The target is a Roadblock/LAMTOR2 domain-containing protein from Archaea.

Target sequence: MWVTIAQQKLRSLMEDVMIGCGRWIEAIIIVSKDGSPMAYSANIDLEPDYVAAATSSIAGVTSSVLELLDSRGFDGIDIRLKEDRYLLLRSYESHYVVALTKPTPQLRFVNLALDACLSSGNEDV

Starting minibinder sequence: MSFKQRFILALKELYALGERIILELGRKNPGITPAQVKRALKFNRKHEKMVLKTVEKYKDDDDRLN

The two are predicted to dock like this:
């Protein structure tokens, strides 16, 4: 039960993000530090195992480099893709939230929705 | 080579790039101490091990990309 509770929390977070900005999201994956996909929702055919490992590795290398520069870590990584899509990676507790947008998303609104959901529902937004 | 094996090689190359960046930043920036460099390299290698251990558990999936 308590193991399931942790997974249900991550699933609920993902659902809240999709309620808030899902109209602009092609795929969302919640990734543990070890690269495992913990929750996943996609409108496209996407291999969550390998995407989770790749995005965790990008985040991990970034964190390792940031140890040298200011040791504060990062809040997020945004990658601007072709056709005005974005890969948005956000740190959340001991996990990463990774969102792939549709073309030409309302990016400010997507970021506001992510911020609202990721500042944990028990705290100030 | 299978997709899984190609993916593992790509991850190793990514972490190797991270290591080169850490070493070069440490060489070029006097405010960065050798202890900071050593710690950053350790975190990078630890994270590589952790993710590669996860990927090693995946089924070898030649049928997806061949």
């Amino acid at each position: 039960m308590w193991v399931t509770i942790a997974q249900q929390k991550l699933r609920s977070l993902m659902e809240d993000v999709m309620i808030g900005c899902g109209r602009w999201i092609e795929a969302i994956i919640i990734v543990s530090k070890d690269g495992s996909p913990m929750a996943y929702s996609a409108n496209i055919d996407l291999e969550p195992d390998y995407v989770a490992a790749a995005t965790s590795s990008i985040a991990g290398v970034t964190s390792s480099v940031l140890e040298l520069l200011d040791s504060r870590g990062f809040d997020g990584i945004d990658i601007r893709l072709k056709e005005d899509r974005y890969l948005l990676l956000r740190s959340y507790e001991s996990h990463y939230v990774v969102a792939l947008t549709k073309p030409t998303p309302q990016l400010r609104f997507v970021n506001l929705a992510l911020d609202a959901c990721l500042s944990s529902g028990n705290e100030d937004v | 080579m299978s997709f899984k094996q190609r993916f593992i090689l790509a991850l190793k190359e990514l972490y190797a790039l991270g290591e080169r960046i850490i070493l070069e930043l440490g060489r070029k920036n006097p405010g960065i101490t050798p202890a900071q460099v050593k710690r950053a390299l350790k975190f990078n290698r630890k994270h590589e091990k952790m993710v590669l251990k996860t990927v090693e558990k995946y089924k070898d999936d030649d049928d997806r990309l061949n």

All structures and changes in binding described here are computed predictions, and none has been tested by experiment.

The first trial is T54I, in the binder's second helix, where threonine hydrogen-bonds to the backbone of target D34. Predicted binding is probably indistinguishable from that of the starting design, which remains the baseline, the best design so far. Isoleucine rests against D34 without the hydrogen bond, so nonpolar contact may make up for the polar one.

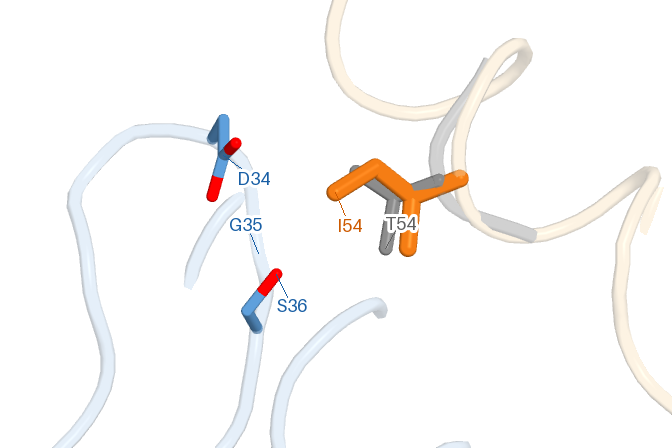
T54I beside target D34, G35 and S36, with the old side chain gray, the new one orange and target residues blue. Dashes in these pictures mark polar contacts in a single prediction; the text follows the consensus of the predictions, so the two can differ.

T54Y/Y58R changes the same threonine along with binder loop residue Y58, which lies against target D49 and Y50 and hydrogen-bonds to the D49 backbone. In this model, the pair appears to leave the binder worse at binding, and it is dropped. Y54 reaches target S36 and P37 and hydrogen-bonds to D49, while R58 forms a salt bridge with D49 but leaves Y50. Either the bulk at 54 or the lost cover on Y50 could be responsible.

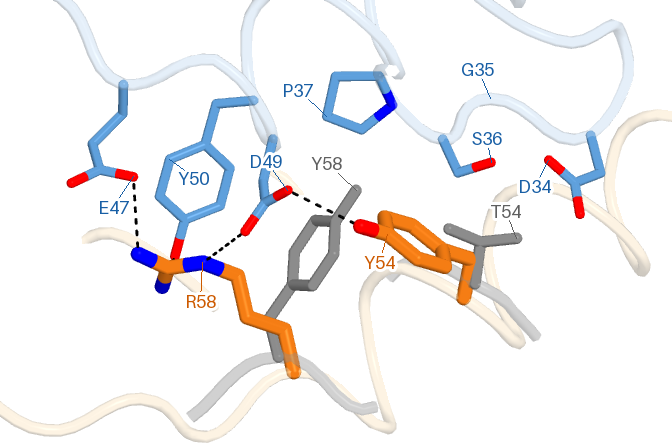
T54Y/Y58R near target D34, S36, P37, D49 and Y50.

L11P/Y58R combines that arginine with a mutation in the first helix, where L11 only grazes target A54 and S57. With both, the complex is expected to be far less stable, so the baseline stands. No reliable bound structure emerges to inspect. Proline lacks the backbone hydrogen that a helix needs, making it a plausible but unisolated cause.

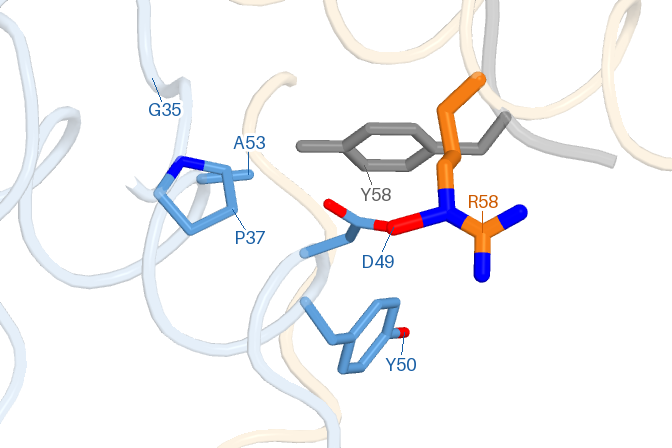
The Y58R site with target D49, Y50 and A53.

N44Q/Y58M replaces the loop tyrosine again and lengthens N44, a second-helix residue that touches target S64 and makes a backbone hydrogen bond with it. This variant is predicted to engage the target more strongly and becomes the baseline. Q44 hydrogen-bonds to S64 through its side chain, M58 keeps contact with target D49 and Y50, and binder H47 gains hydrogen bonds to target S56. Flexible, nonpolar methionine may suit the Y50 ring, though the gain belongs to the pair.

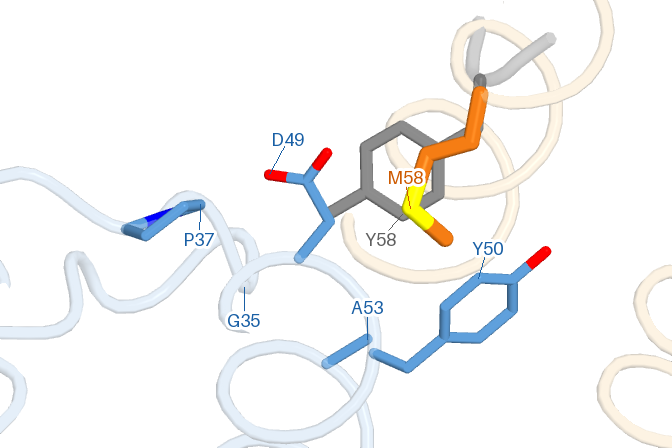
Y58M beside target D49 and Y50.

K38E reverses the charge of a second-helix residue that has no lasting contact with the target. The prediction is of probably unchanged affinity, and K38 stays. Glutamate finds no steady partner either, which likely explains why the charge matters little.

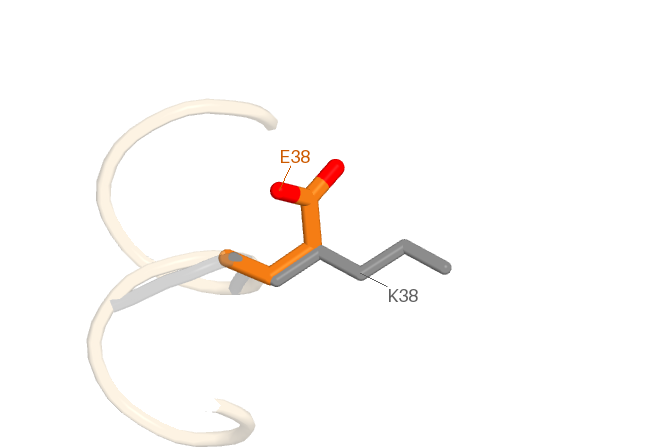
K38E, with no target residue near enough to be drawn.

L25I/V51E alters both helices: L25 in the first touches target L68, and V51 in the second touches target A53. The modeled binder appears worse at binding, and neither mutation is kept. I25 still meets L68, and E51 adds a hydrogen bond to target S56. However, binder H47 loses its bonds to the backbone of target K33 and S56, and binder Q44 its bond to target S64. A longer, charged residue at 51 may unsettle its neighbors.

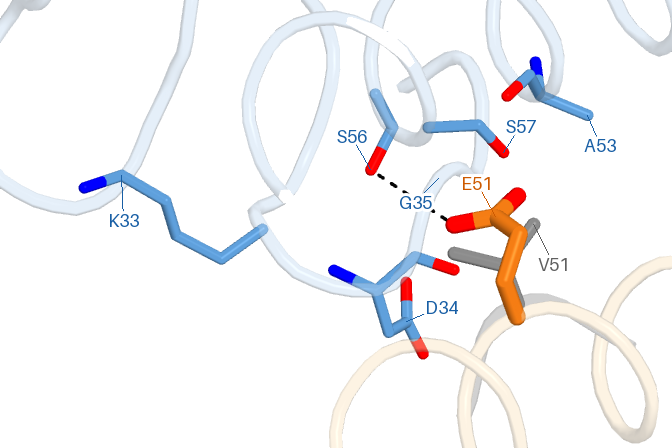
V51E among target K33, D34, A53 and S56.

F7L/V51K puts lysine at that site and shrinks F7, whose ring extends from the first helix to target Y50, A53 and A54. Assuming the binder acquires both, the complex is predicted to be much less stable, so they are set aside. The model cannot place this binder with confidence. Losing the ring and forcing a charge against alanine are both possible causes.

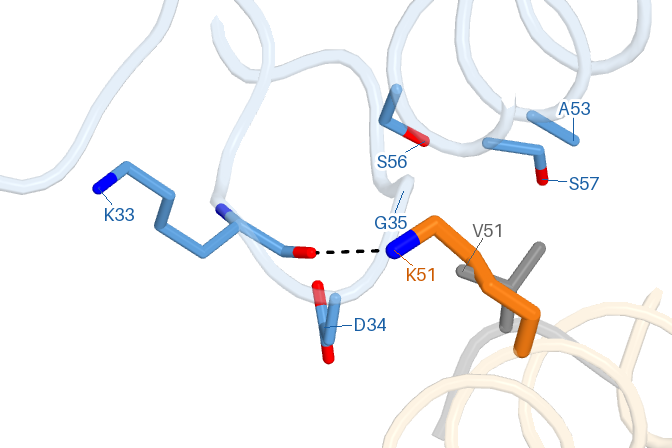
The V51K site with target D34, A53 and S56.

I32F enlarges a residue in the loop between the binder's helices that leans on target L68. The variant is computed to engage the target far less strongly than the baseline, and I32 is retained. Phenylalanine touches target L69 as well as L68, and binder Q44 now bonds to target S64 through backbone. These contacts do not explain so large a loss, though the ring may fit the loop poorly.

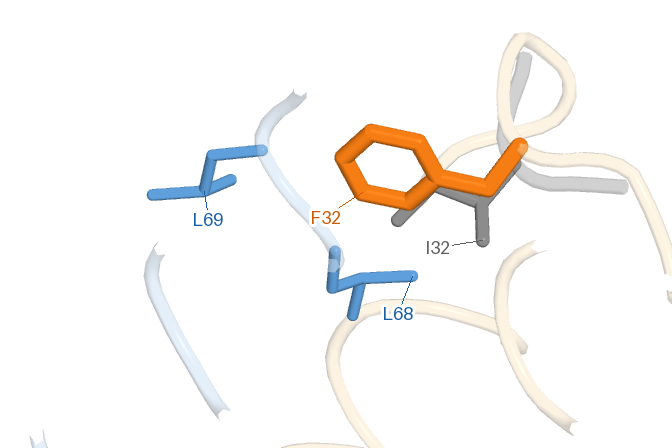
I32F next to target L68 and L69.

L11H/M58Y replaces the leucine that skims target A54 and S57, and restores tyrosine where methionine meets target D49 and Y50. The pair is flagged as probably looser in the model and is not kept. H11 hydrogen-bonds to S57, and Y58 to the backbone of target G35 and D49. Meanwhile, binder Y15 shifts its bond from the S57 side chain to the backbone. The new polar contacts may not repay the cost of shedding water.

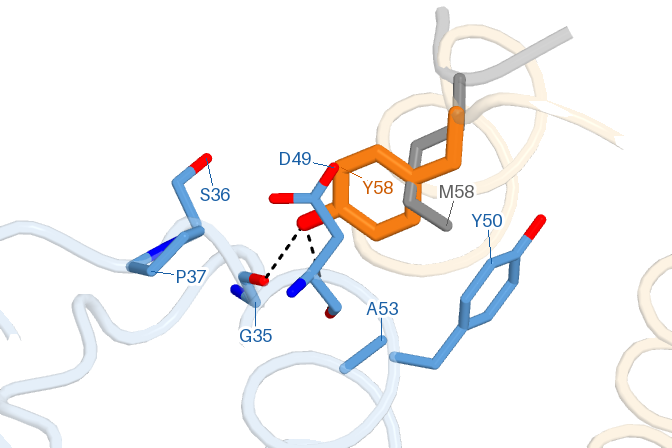
M58Y with target G35, D49 and Y50.

R39H/V51M changes two second-helix residues: R39, which forms a salt bridge with target E67, and the valine against target A53. In this model, binding appears to suffer, and the baseline holds. H39 hardly reaches E67. M51 spreads across target G35, A53 and S56, while binder H47 and Q44 lose the same bonds as with L25I/V51E. The missing salt bridge and crowding at 51 could each contribute.

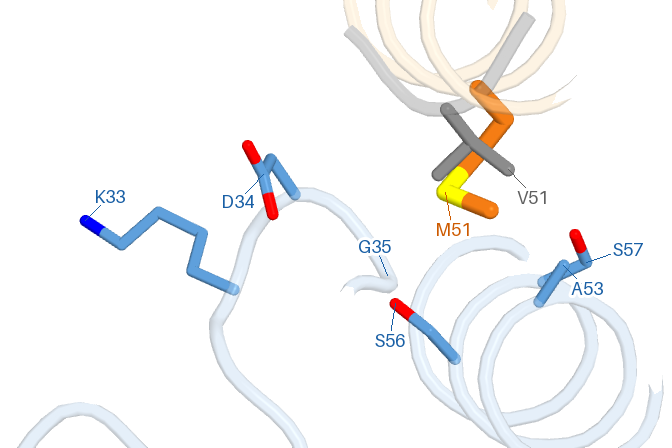
V51M beside target G35, A53 and S56.

F3Y adds a hydroxyl to a first-helix ring that sits against target Y50. With it, the complex is expected to be about as stable as before, so F3 remains. Tyrosine keeps the same contact, suggesting that the hydroxyl adds little. Binder Q44 loses its hydrogen bond to target S64 here too, so that loss alone is a weak explanation for other outcomes.

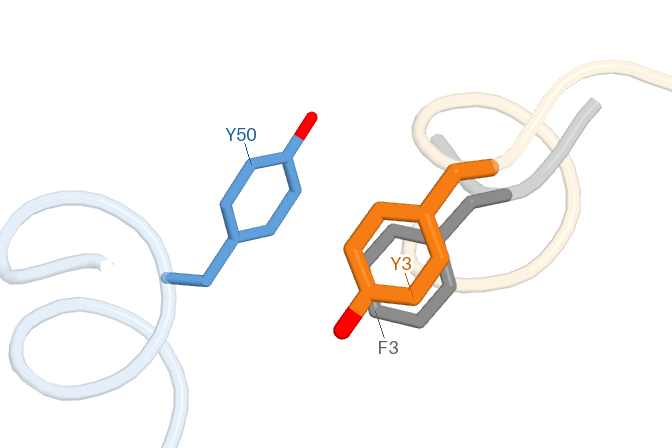
F3Y against target Y50.

F3M/V51Q removes the ring facing target Y50 and puts an amide in place of the valine on target A53. The variant is predicted to bind less strongly than the baseline and is discarded. M3 still touches Y50, and Q51 hydrogen-bonds to target S56 and the D34 backbone, but binder H47 loses its bonds to target K33 and S56. Longer residues at 51 seem to compete with H47, although each has come with a second mutation.

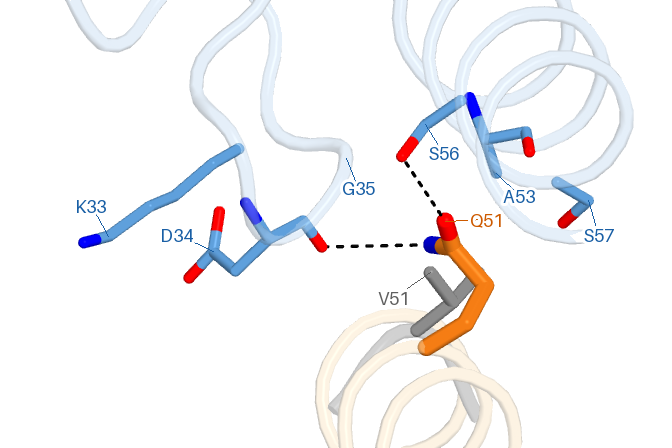
V51Q among target K33, D34, A53 and S56.

I22W/Q44I changes first-helix I22, which touches target S64 and L68, and Q44, which hydrogen-bonds to S64. Predicted binding is probably far looser, and both mutations are left behind. W22 takes over the bond to S64 and reaches target E67, while I44 merely touches S64. Binder A40 and F43 lose contact with target L68 and S63 respectively, hinting that the large ring pushes the second helix away.

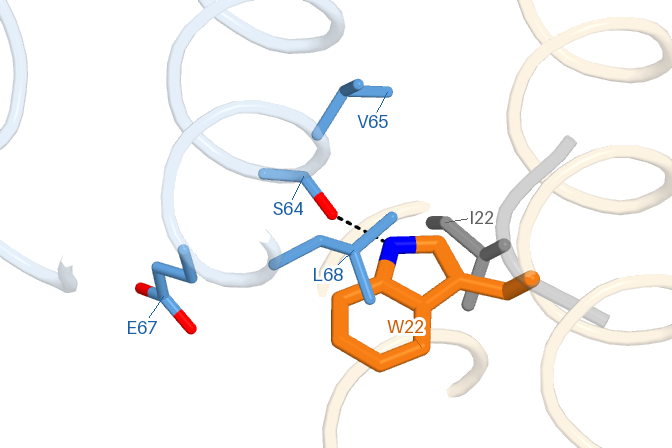
I22W near target S64, E67 and L68.

T54Y is now tried alone, replacing the threonine that bonds to the backbone of target D34 and touches S36. The model suggests a poorer binder, so T54 stays. Tyrosine lies along target G35, S36 and P37 and hydrogen-bonds to D49, leaving D34 behind. Since isoleucine also gives up the D34 bond and is tolerated, size or shape is the likelier problem.

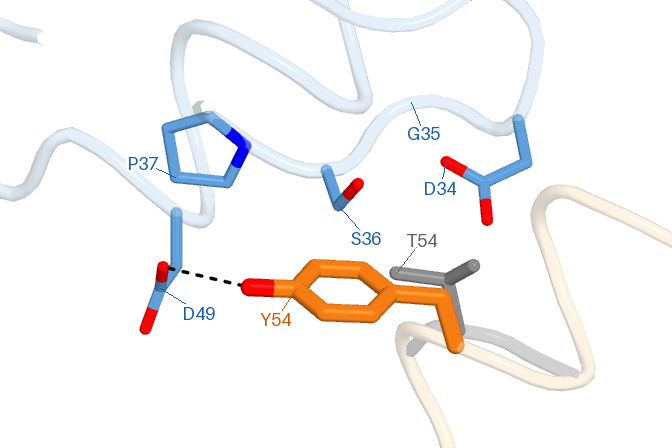
T54Y with target D34, G35, S36, P37 and D49.

V55W enlarges a second-helix valine that just brushes target A53. Should the binder acquire it, the complex is predicted to be less stable, and the baseline is unchanged. Tryptophan covers target D49, Y50 and A53, but binder H47 loses its bond to target K33 and its close fit against S56. Added bulk at one end of the helix may disturb its seating farther along.

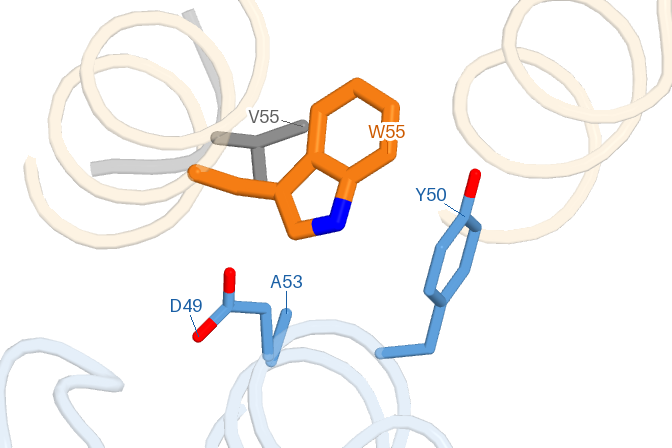
V55W beside target D49, Y50 and A53.

D61P lies in the binder's C-terminal loop, where aspartate makes no consistent contact with the target. This variant is computed to engage the target more strongly and is carried forward as the baseline. P61 settles against target Y50, and the backbone of binder K59 gains a hydrogen bond to that tyrosine. Proline pairs well with aromatic rings and restricts backbone motion, so it may both add contact and steady the loop.

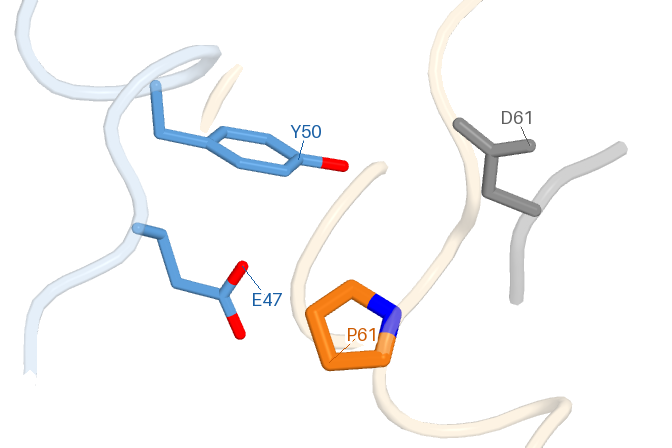
D61P near target E47 and Y50, with the old binder laid onto the new pose.

F7L/P61A replaces that proline on target Y50 and the phenylalanine spanning target Y50, A53 and A54. The model flags the pair as probably much looser, and it is rejected. L7 reaches only Y50, while A61 offers it a backbone hydrogen bond in place of the ring contact. Both variants containing F7L fare very poorly, which suggests that covering the two alanines matters, but neither isolates it.

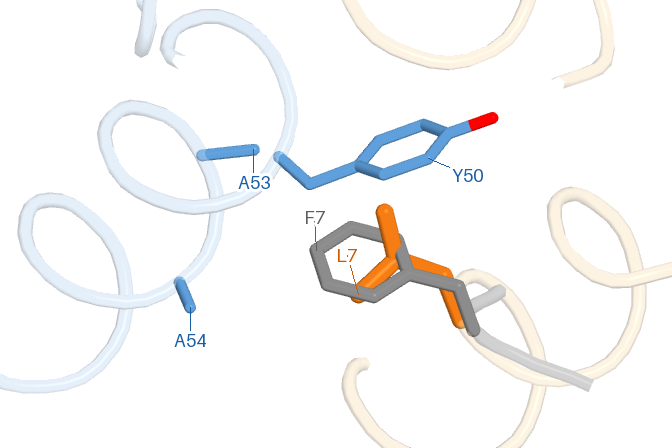
F7L with target Y50, A53 and A54.

Q44N/H47W shortens the amide bonded to target S64 and replaces second-helix H47, which touches target G60 and hydrogen-bonds to S56 and the K33 backbone. In this model, the pair appears to improve binding, and it becomes the baseline. W47 lies against target K33, G60 and Y96 and bonds to the side chain and backbone of S56. N44 makes both side-chain and backbone bonds with S64. Glycine's lack of a side chain plausibly leaves room for tryptophan, though the two mutations cannot be separated.

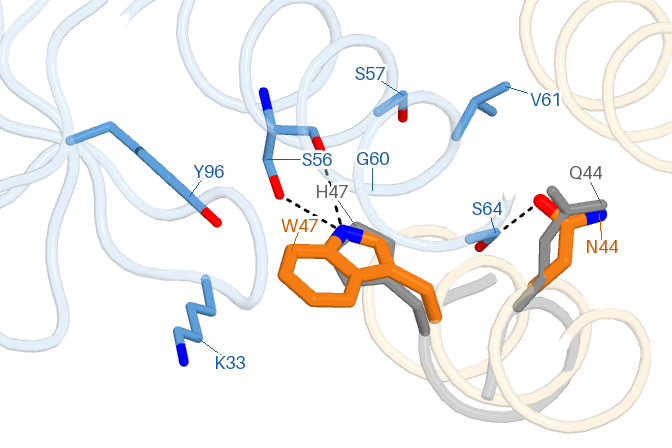
Q44N/H47W among target K33, S56, G60, S64 and Y96.

K4E reverses the charge of a first-helix lysine lying against target Y50. With glutamate there, the complex is expected to be less stable, so K4 is kept. E4 hydrogen-bonds to Y50, but binder K59 and P61 lose their hold on that residue, and binder R64 loses its salt bridge to target E47. The new charge appears to displace the C-terminal loop.

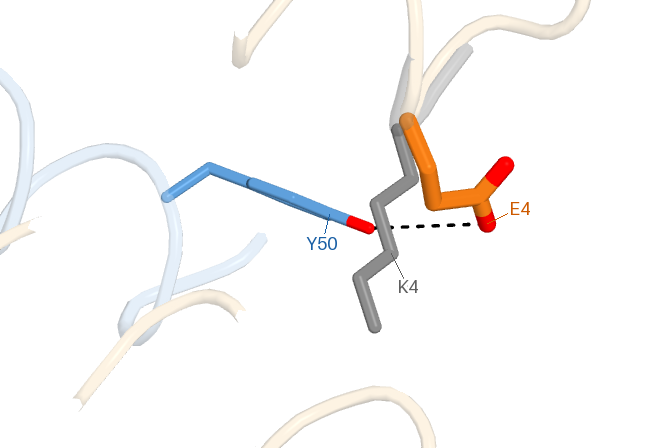
K4E next to target Y50.

The best design overall carries H47W/Y58M/D61P, with position 44 back at asparagine. It is predicted to bind far better than the start, with a confidently modeled interface.

Final sequence: MSFKQRFILALKELYALGERIILELGRKNPGITPAQVKRALKFNRKWEKMVLKTVEKMKDPDDRLN

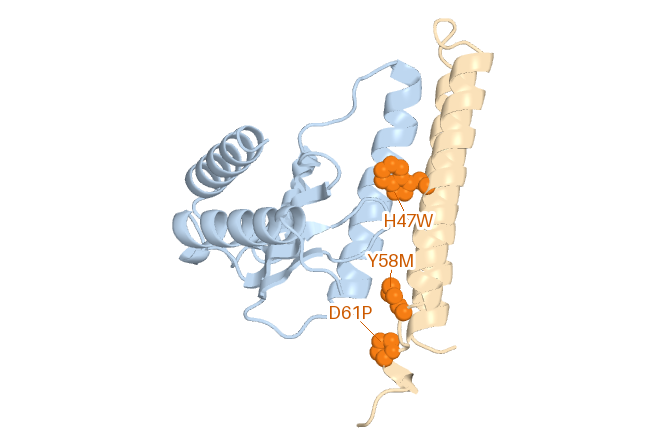
The final complex, with the target pale blue, the binder pale orange and the side chains of H47W/Y58M/D61P as orange spheres.

For this target, the predictions favor a binder that surrounds target Y50 with rings and long side chains: F or Y at binder position 3, along with K4, F7, M58 and P61. In the middle of the interface, they favor binder W47 over target G60 together with N44 at target S64, and compact, branched residues at binder positions 51, 54 and 55. Binder L14, Y15 and I21 cover target S57, I58, V61 and V65, though no trial varies them. Around target L68, the preferred design keeps aliphatic I22, L25 and I32, while its R39 and R64 pair with target E67 and E47.

The predictions argue against large rings at binder positions 32, 54 and 55, and against glutamate at 4. Less directly, paired mutations warn against tryptophan at 22, long side chains at 51, leucine at 7 and proline at 11. An added contact or hydrogen bond often fails to improve predicted binding, so judge each one by what happens to its neighbors.